# Tuning a minibinder against a DUF559 domain-containing protein

Target, a DUF559 domain-containing protein from ecological metagenomes: MKVVNLDGNPSNWKIRGSIVTLDNRTRSKYHILARQLLKERYPTITIVEEVPISVFHNNTLFLDFYIQIHQIAIEVHGEQHFKYTPHFHGNRMGFLSSQRNDTHKQLWCETNNIQLIILPYNKNEDEWRIKLE

Starting binder, 64 residues: MSPRAERLARHADFLVENHSSDQTERLLERLIDVYEAEGGVSDAELREMRRVAREILAEARRRE

Co-folded model of the target and the binder:
């Protein structure tokens, strides 16, 4: 797929990532719920997870999930995406860097005609189903 | 043209081909904000980037 990164460099994006399965070992409860709802909504379509994107020449970020046939990316946003969480961020600069990365992902997706769906931790399962419709 | 303005122009050309002119305008504004926030962008460079974006948008709108 042809994409452009945020510094204006075009590339042929090779969609890489692990194919989603229902083996939920070593995943957060939010990630597990997202897997379940995605397989429920798209039972026959391949879903990849932990998909690398080059947002700048020297900066690679990861999409939580991607569905190539629909050009839909899905991001699960835990508490650390909304407020400073010392255990996760370490310090305030780490939190600001996390917020910047979220902004870069959103802009990269929209620029490249990829729909980005955010599944926030503070919403319930039914609200996530509505976002995925 | 400065290297950042050249990159912005390539980005704008991609956006015009893949988005409406109104969407392109919003995306370019966000992109310029990203470049400004990263630092090392002079006021002259920022003005140049905004001028280049306006010129590409005006041409795209004439073709619509």
């Amino acid at each position: 797929m042809k994409v452009v990164n945020l510094d204006g460099n075009p590339s042929n994006w090779k969609i890489r990532g692990s194919i989603v399965t229902l083996d939920n070992r070593t995943r957060s409860k939010y990630h597990i719920l997202a897997r379940q709802l995605l397989k429920e909504r798209y039972p026959t379509i391949t879903i990849v997870e932990e998909v690398p994107i080059s947002v700048f020449h020297n900066n690679t970020l990861f999409l939580d999930f991607y569905i190539q046939i629909h050009q839909i990316a899905i991001e699960v946003h835990g508490e650390q995406h909304f407020k400073y969480t010392p255990h996760f961020h370490g310090n305030r600069m780490g939190f600001l860097s996390s917020q910047r990365n979220d902004t870069h992902k959103q802009l990269w997706c929209e620029t490249n005609n990829i729909q980005l769906i955010i599944l926030p931790y503070n919403k319930n399962e039914d609200e996530w189903r509505i976002k995925l419709e | 043209m400065s290297p950042r303005a050249e990159r912005l122009a390539r980005h704008a050309d991609f956006l015009v081909e893949n988005h409406s002119s109104d969407q392109t305008e919003r995306l370019l504004e966000r992109l310029i904000d990203v470049y400004e926030a990263e630092g090392g962008v002079s006021d002259a460079e920022l003005r140049e980037m905004r001028r280049v974006a306006r010129e590409i948008l005006a041409e795209a709108r004439r073709r619509e």

The site on the target joins a helical face, including R100, H104, L107, E110 and T111, to the strand and loop residues V4 through N9, along with F56 and N113. The binder's first helix lies against target V4 through N9 and T111. Its second helix covers the helical face and reaches target L6 and F56, while binder H19 sits in the loop between the helices.

All structures and binding changes here come from a computational model judging predicted interfaces, and none is measured. Mutations are always in the binder. Each candidate is built on, and compared with, the baseline: the best design so far, initially the starting binder.

## R10K/E38I

Q: Would you expect R10K/E38I to loosen this binder's hold on the target?

A: Yes, the predicted hold loosens, so the baseline stays. In the first helix, R10 hydrogen-bonds to target N9, whereas the shorter lysine finds no steady partner. In the second helix, E38 only grazes target H104, and isoleucine only grazes target F56. Contacts also shift elsewhere. The lost N9 bond may matter, but the two mutations cannot be judged separately.

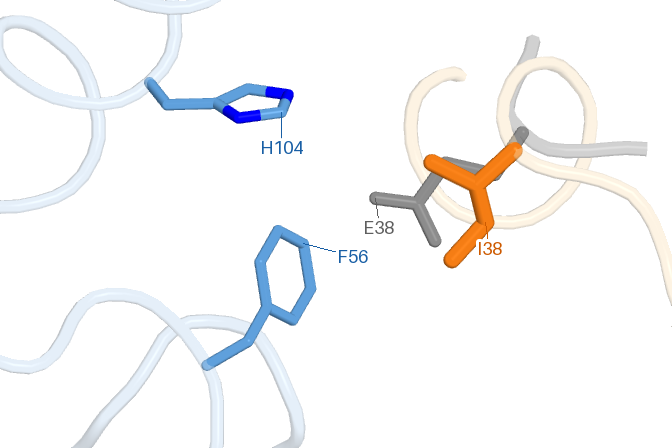
E38I near target F56 and H104, with the old side chain gray, the new one orange and target residues blue. In every panel, a dashed line is a polar contact in that particular model; the text counts only contacts that most of the models share.

## H19F

Q: In your view, does H19F make the binder stick better?

A: No, predicted binding is much worse, and the mutation is dropped. H19 rests against target T111 and hydrogen-bonds to the backbone of target E110 and T111. With phenylalanine, the model cannot place the binder reliably. A ring without histidine's nitrogens cannot make those bonds, which probably contributes.

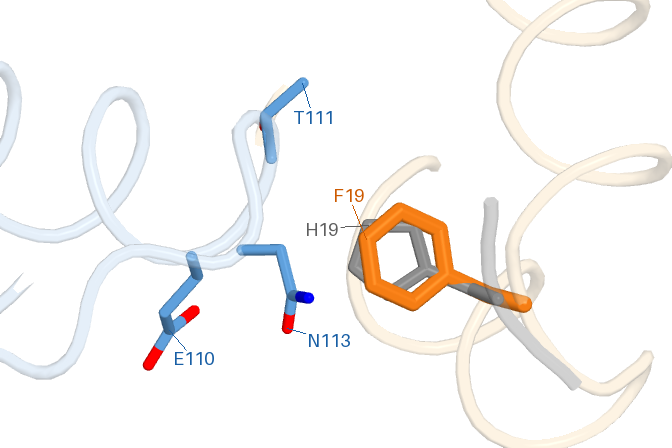
H19F with target E110, T111 and N113.

## L27F

Q: What happens to binding when the binder carries L27F?

A: Predicted binding deteriorates sharply, and the baseline stands. L27, in the second helix, lies against target E110. The phenylalanine version has no dependable bound structure, so there are no new contacts to read. A broad, rigid ring may fit poorly against the target helix.

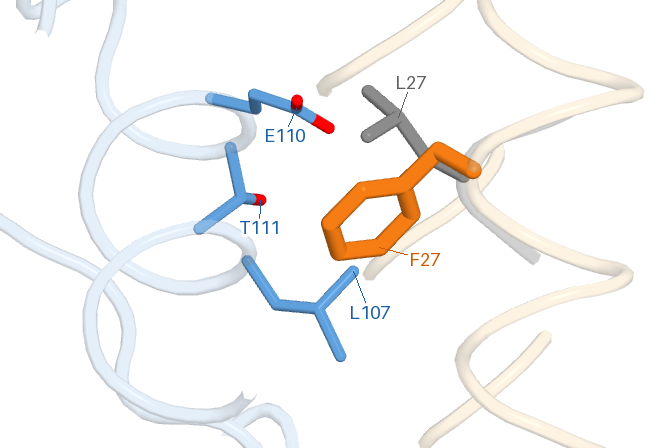
L27F with target L107, E110 and T111.

## L31F

Q: How does L31F affect the thermodynamic favourability of binding?

A: The computed favourability goes down, so leucine stays. One turn along from L27, binder L31 makes hydrophobic contact with target L6 and L107. Phenylalanine is hydrophobic too, yet leaves the binder's placement uncertain, suggesting that size or shape matters here as well.

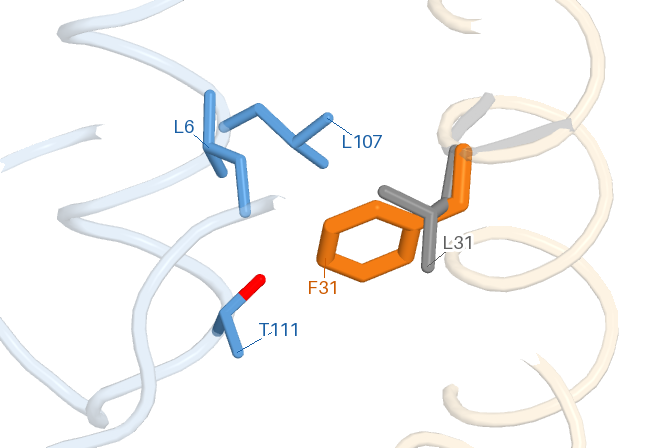
L31F with target L6, L107 and T111.

## H11W

Q: Does H11W render the binder less effective?

A: No, it is predicted to bind more effectively and becomes the baseline. H11, in the first helix, touches target L6, G8 and T111 and hydrogen-bonds to the backbone of target N5. Tryptophan keeps all of this and also reaches target V4, while binder H19 gains a hydrogen bond to target N113. The larger ring probably buries more nonpolar surface while still offering an NH donor.

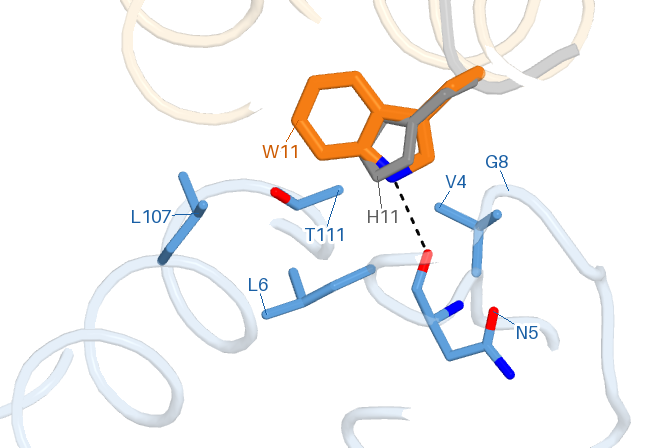
H11W with target V4, N5, L6, G8, L107 and T111.

## H19Y/V34N

Q: Would you expect H19Y/V34N to weaken the binder's grip?

A: Yes, the modelled grip is far weaker, and the pair is discarded. In the baseline, H19 contacts target T111 and N113, while V34 in the second helix sits against target F56 and H104. The candidate docks differently: Y19 now meets target F56 and H104, and N34 hydrogen-bonds to the backbone of target T111. The positions have roughly traded partners, and neither mutation can be blamed alone.

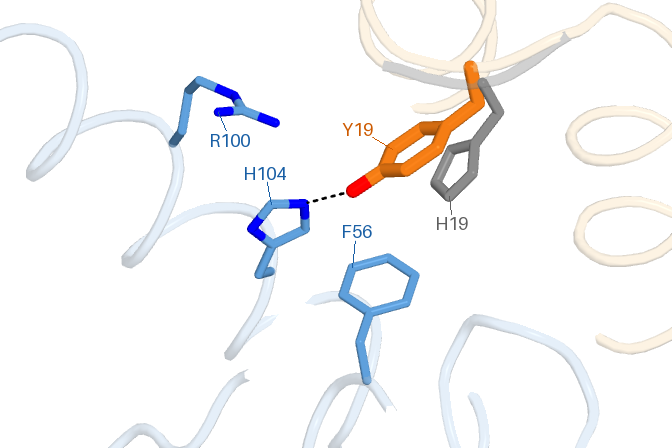
H19Y with target F56, R100 and H104, the old binder laid onto the new pose.

## R30L

Q: Would you say R30L helps the binder stick to the target?

A: No, it makes predicted binding worse, so arginine stays. R30, in the second helix, lies along target L107 and forms a salt bridge with target E110. Leucine keeps the L107 contact but has no charge for the bridge. Binder W11 also loses its bond to target N5, and binder E38 loses the links it has in this baseline to target R100 and H104. Nonpolar contact alone seems insufficient here.

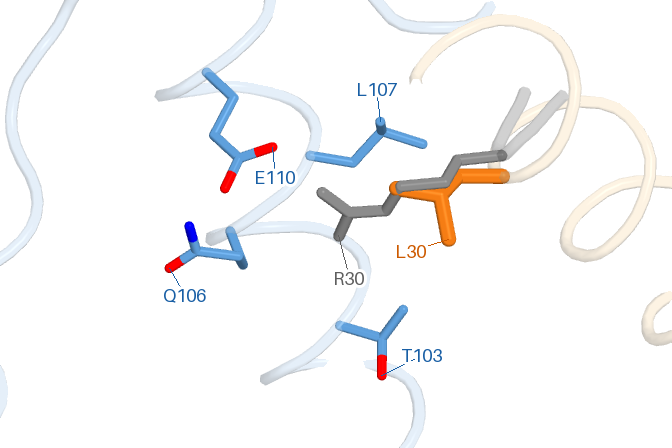
R30L with target T103, Q106, L107 and E110.

## R30Y

Q: What becomes of binding when the binder carries R30Y?

A: It is predicted to deteriorate greatly, and the baseline holds. No reliable complex emerges to replace arginine's contacts with target L107 and E110. Like leucine, tyrosine lacks the positive charge, and its stiff ring may be harder to accommodate.

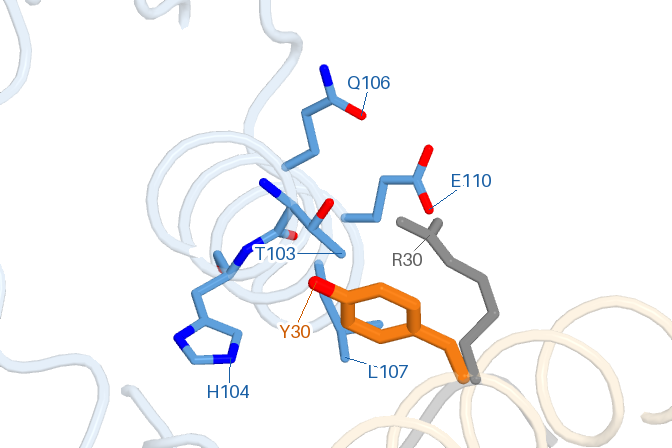
R30Y with target T103, H104, Q106, L107 and E110, the variant laid onto the earlier design's pose.

## L27F on the W11 baseline

Q: With W11 present, how does L27F affect the favourability of binding?

A: The computed favourability falls steeply, and the mutation is again dropped. Leucine still rests against target E110, and phenylalanine again leaves the docking unresolved. Seeing this in both backgrounds strengthens the inference that the ring suits this position poorly.

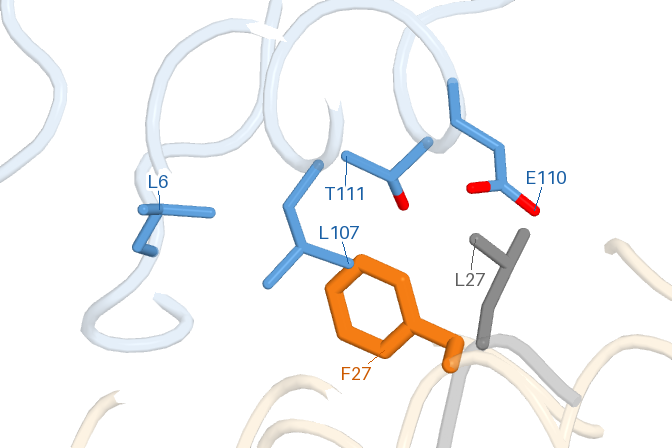
L27F with target L6, L107, E110 and T111.

## Y35M/E38S

Q: Does Y35M/E38S make the binder less effective?

A: Yes, it is predicted to bind less effectively and is not kept. In the second helix, Y35 hydrogen-bonds to the backbone of target L6, while E38 forms a salt bridge with target R100 and a hydrogen bond with target H104. Neither replacement keeps a steady contact. Methionine lacks the hydroxyl and serine lacks the charge and reach, so either loss could contribute.

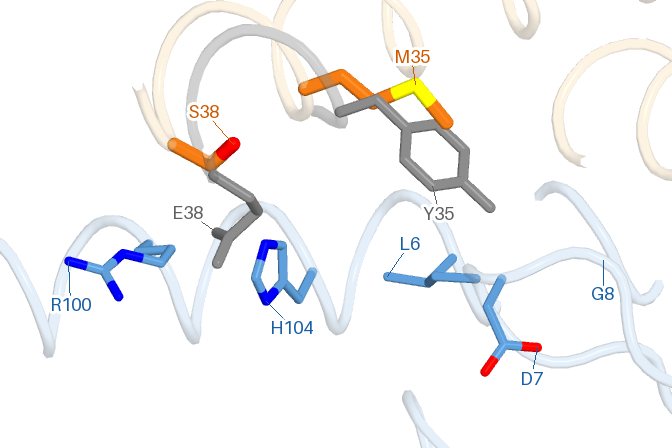
Y35M/E38S with target L6, D7, G8, R100 and H104.

## R7Y/R30I

Q: Would you expect R7Y/R30I to loosen the hold on the target?

A: Yes, the predicted hold is far looser, and the baseline remains. Binder R7, in the first helix, touches target D7, and binder R30 contacts target L107 and E110. The candidate cannot be positioned with confidence. Losing R30 fits the earlier results, but the effect of Y7 is unknown.

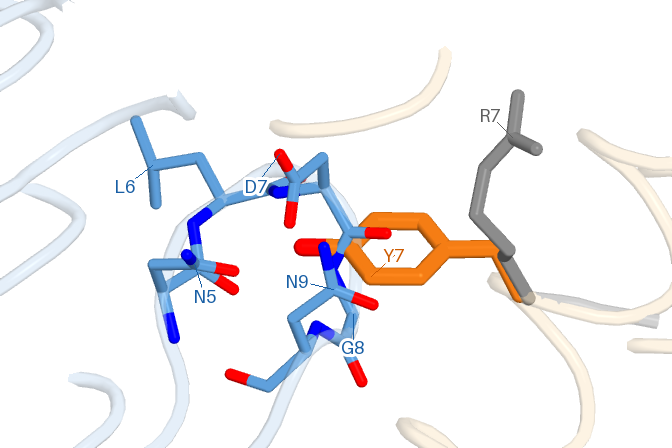
R7Y with target N5, L6, D7, G8 and N9, the variant laid onto the earlier design's pose.

## H19Y/R30Y

Q: What is your view of H19Y/R30Y: does the binder stick better?

A: No, modelled binding is much worse, so both mutations are dropped. They replace histidine's contacts with target T111 and N113 and arginine's with target L107 and E110, and no trustworthy arrangement results. R30Y is already very unfavourable alone, so this says little about Y19.

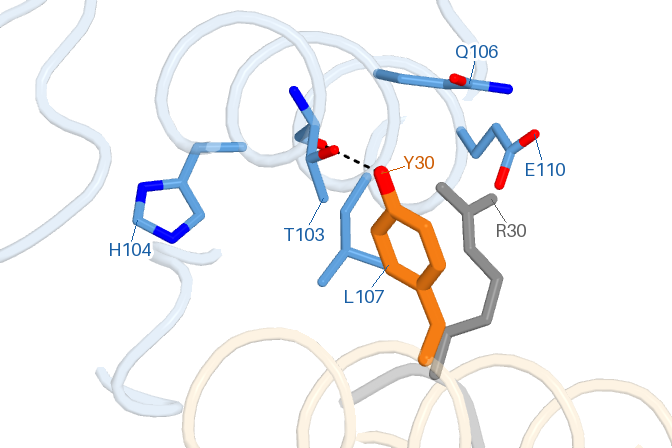
R30Y with target T103, H104, Q106, L107 and E110.

## L31E

Q: What happens to binding with L31E?

A: Predicted binding deteriorates severely, and leucine is retained. In this baseline L31 touches target L6, whereas the glutamate version has no settled position on the target. Burying a charge beside a leucine would be costly, which is a plausible explanation.

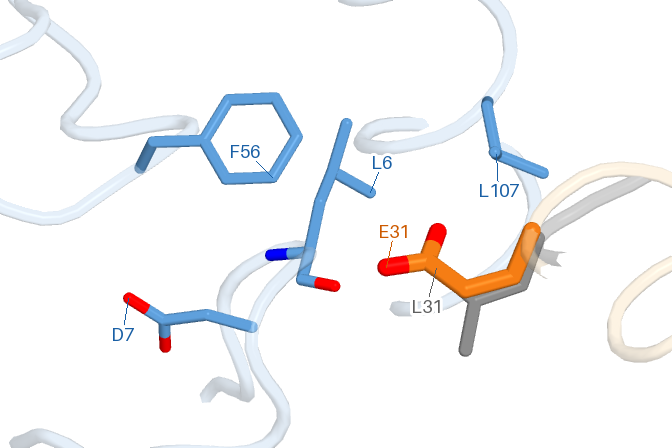
L31E with target L6, D7, F56 and L107, the variant laid onto the earlier design's pose.

## R30L/Y35E

Q: How is the favourability of binding affected by R30L/Y35E?

A: It drops a long way in the model, leaving the baseline in place. The pair removes the arginine that pairs with target E110 and the tyrosine that bonds to target L6's backbone, and the docking becomes uncertain. R30L alone costs less, so E35 probably adds to the damage, perhaps by placing negative charge near target D7.

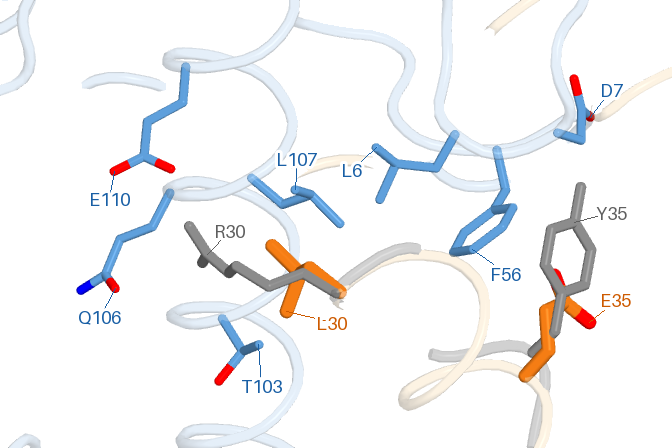
R30L/Y35E with target L6, D7, F56, T103, Q106, L107 and E110, the variant laid onto the earlier design's pose.

## N18A/E38T

Q: Does N18A/E38T leave the binder less effective?

A: Yes, it is predicted to bind far less effectively and is set aside. N18, at the end of the first helix, bonds to target N113 through its backbone, which alanine could in principle still do. Threonine cannot reproduce E38's salt bridge to target R100. With no reliable complex to inspect, the contacts do not explain the size of the drop.

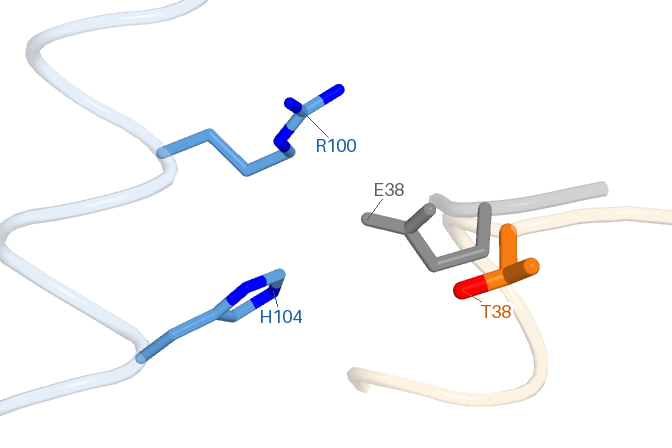
E38T with target R100 and H104.

## R7A/F14Y

Q: Would you expect R7A/F14Y to loosen the binder's hold?

A: No, the predicted hold tightens, and this becomes the baseline. Both positions are in the first helix. A7 still touches target D7. Y14 keeps phenylalanine's contacts with target V4 and T111 and adds a hydrogen bond to target N112, as its hydroxyl allows. Binder R10 gains contacts with target D7 and G8, and binder W11 reaches target L107, though binder H19 loses its bond to target N113. The helix may seat more snugly, but neither mutation can be credited alone.

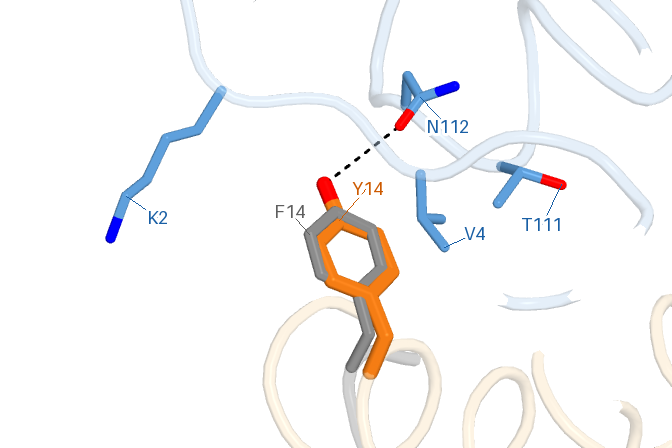
F14Y with target K2, V4, T111 and N112.

## L27M

Q: Do you think L27M makes the binder stick better?

A: Yes, it greatly improves predicted binding and joins the baseline. Leucine touches only target E110, while methionine spreads across target L107, E110 and T111. Its slim, flexible chain can probably follow a surface that phenylalanine's ring cannot. New hydrogen bonds link binder W11, Q23 and R30 to target T111, E110 and Q106, respectively. Meanwhile W11 loses its packing against target V4 and T111, and binder Y14 its bond to target N112.

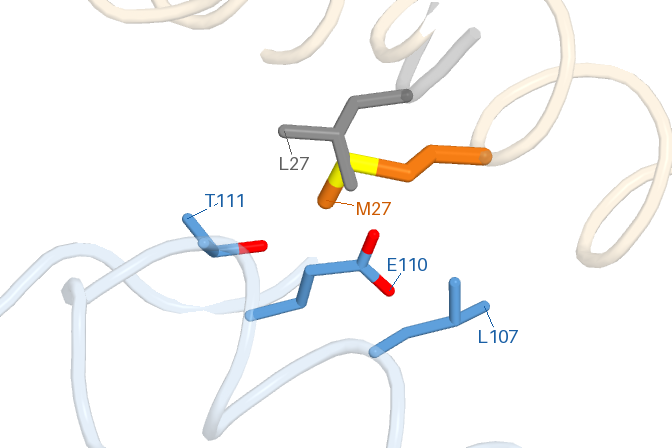
L27M with target L107, E110 and T111.

## L31I

Q: What happens to binding when the binder carries L31I?

A: Predicted binding stays about level, so the baseline keeps leucine. L31 here touches target L107. Isoleucine touches both target L6 and L107, while binder Q23 loses its bond to target E110. Set beside phenylalanine and glutamate, this suggests a preference for a medium-sized aliphatic side chain.

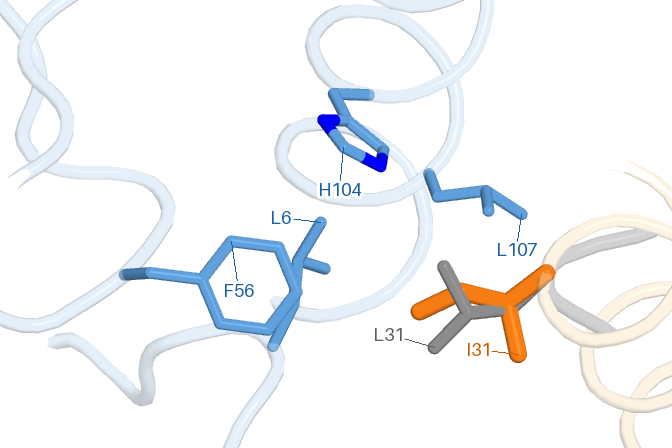
L31I with target L6, F56, H104 and L107.

## W11H

Q: How does W11H affect the favourability of binding?

A: The computed favourability goes down sharply, so tryptophan stays. W11 lies against target L6, G8 and L107 and hydrogen-bonds to target T111. Histidine keeps that bond and adds one to target N5's backbone, but no longer reaches L107. Binder M27 also loses target L107, and binder Q23 its bond to target E110, though binder L31 and Y35 gain contacts with target L6. Tryptophan's broad surface appears to matter more than an extra hydrogen bond.

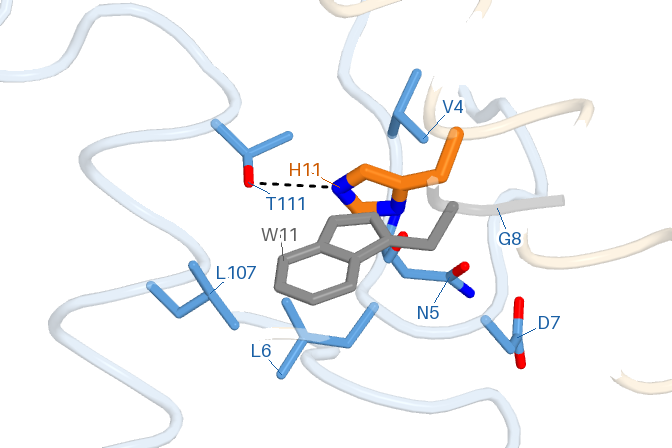
W11H with target V4, N5, L6, D7, G8, L107 and T111.

## What the predictions favor

The best design carries R7A/H11W/F14Y/L27M. It is predicted to bind far better than the starting binder, with a confidently modelled interface.

Final binder: MSPRAEALARWADYLVENHSSDQTERMLERLIDVYEAEGGVSDAELREMRRVAREILAEARRRE

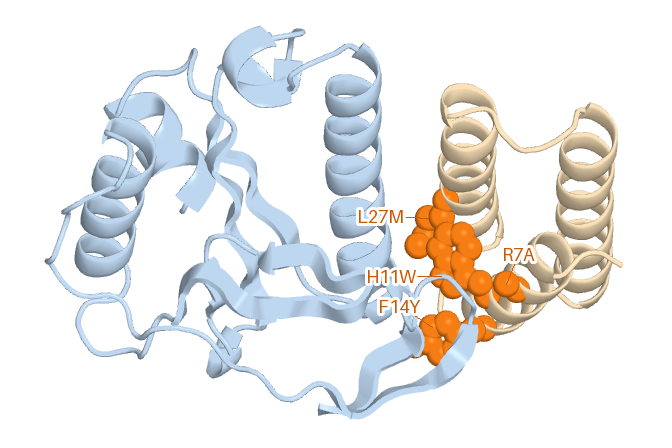
The whole final complex, with the target pale blue, the binder pale orange and side chains that differ from the start as orange spheres.

The predictions favor close nonpolar packing around target L107 and T111. The clearest gains come from tryptophan at binder position 11, bridging target L6, G8 and L107, and flexible methionine at 27, lying along the target helix. Leucine or isoleucine suits position 31. Binder Y14, L15 and V34 extend the packing, with Y14 and the small A7 supported only as a pair.

Around this core, the predictions favor polar side chains with the right reach. Histidine at binder position 19 bonds to the backbone of target E110 and T111. Arginine at 30 outperforms the replacements tried, although in the final model it bonds to target Q106 instead of bridging to E110. Binder R10, Q23 and E38 meet target N9, E110 and R100, respectively, but their individual contributions are not isolated.

The predictions argue against phenylalanine at binder positions 19, 27 and 31, glutamate at 31, leucine or tyrosine at 30, and a return to histidine at 11. A larger ring helps at position 11, but the positions tested along the second helix favor slimmer side chains.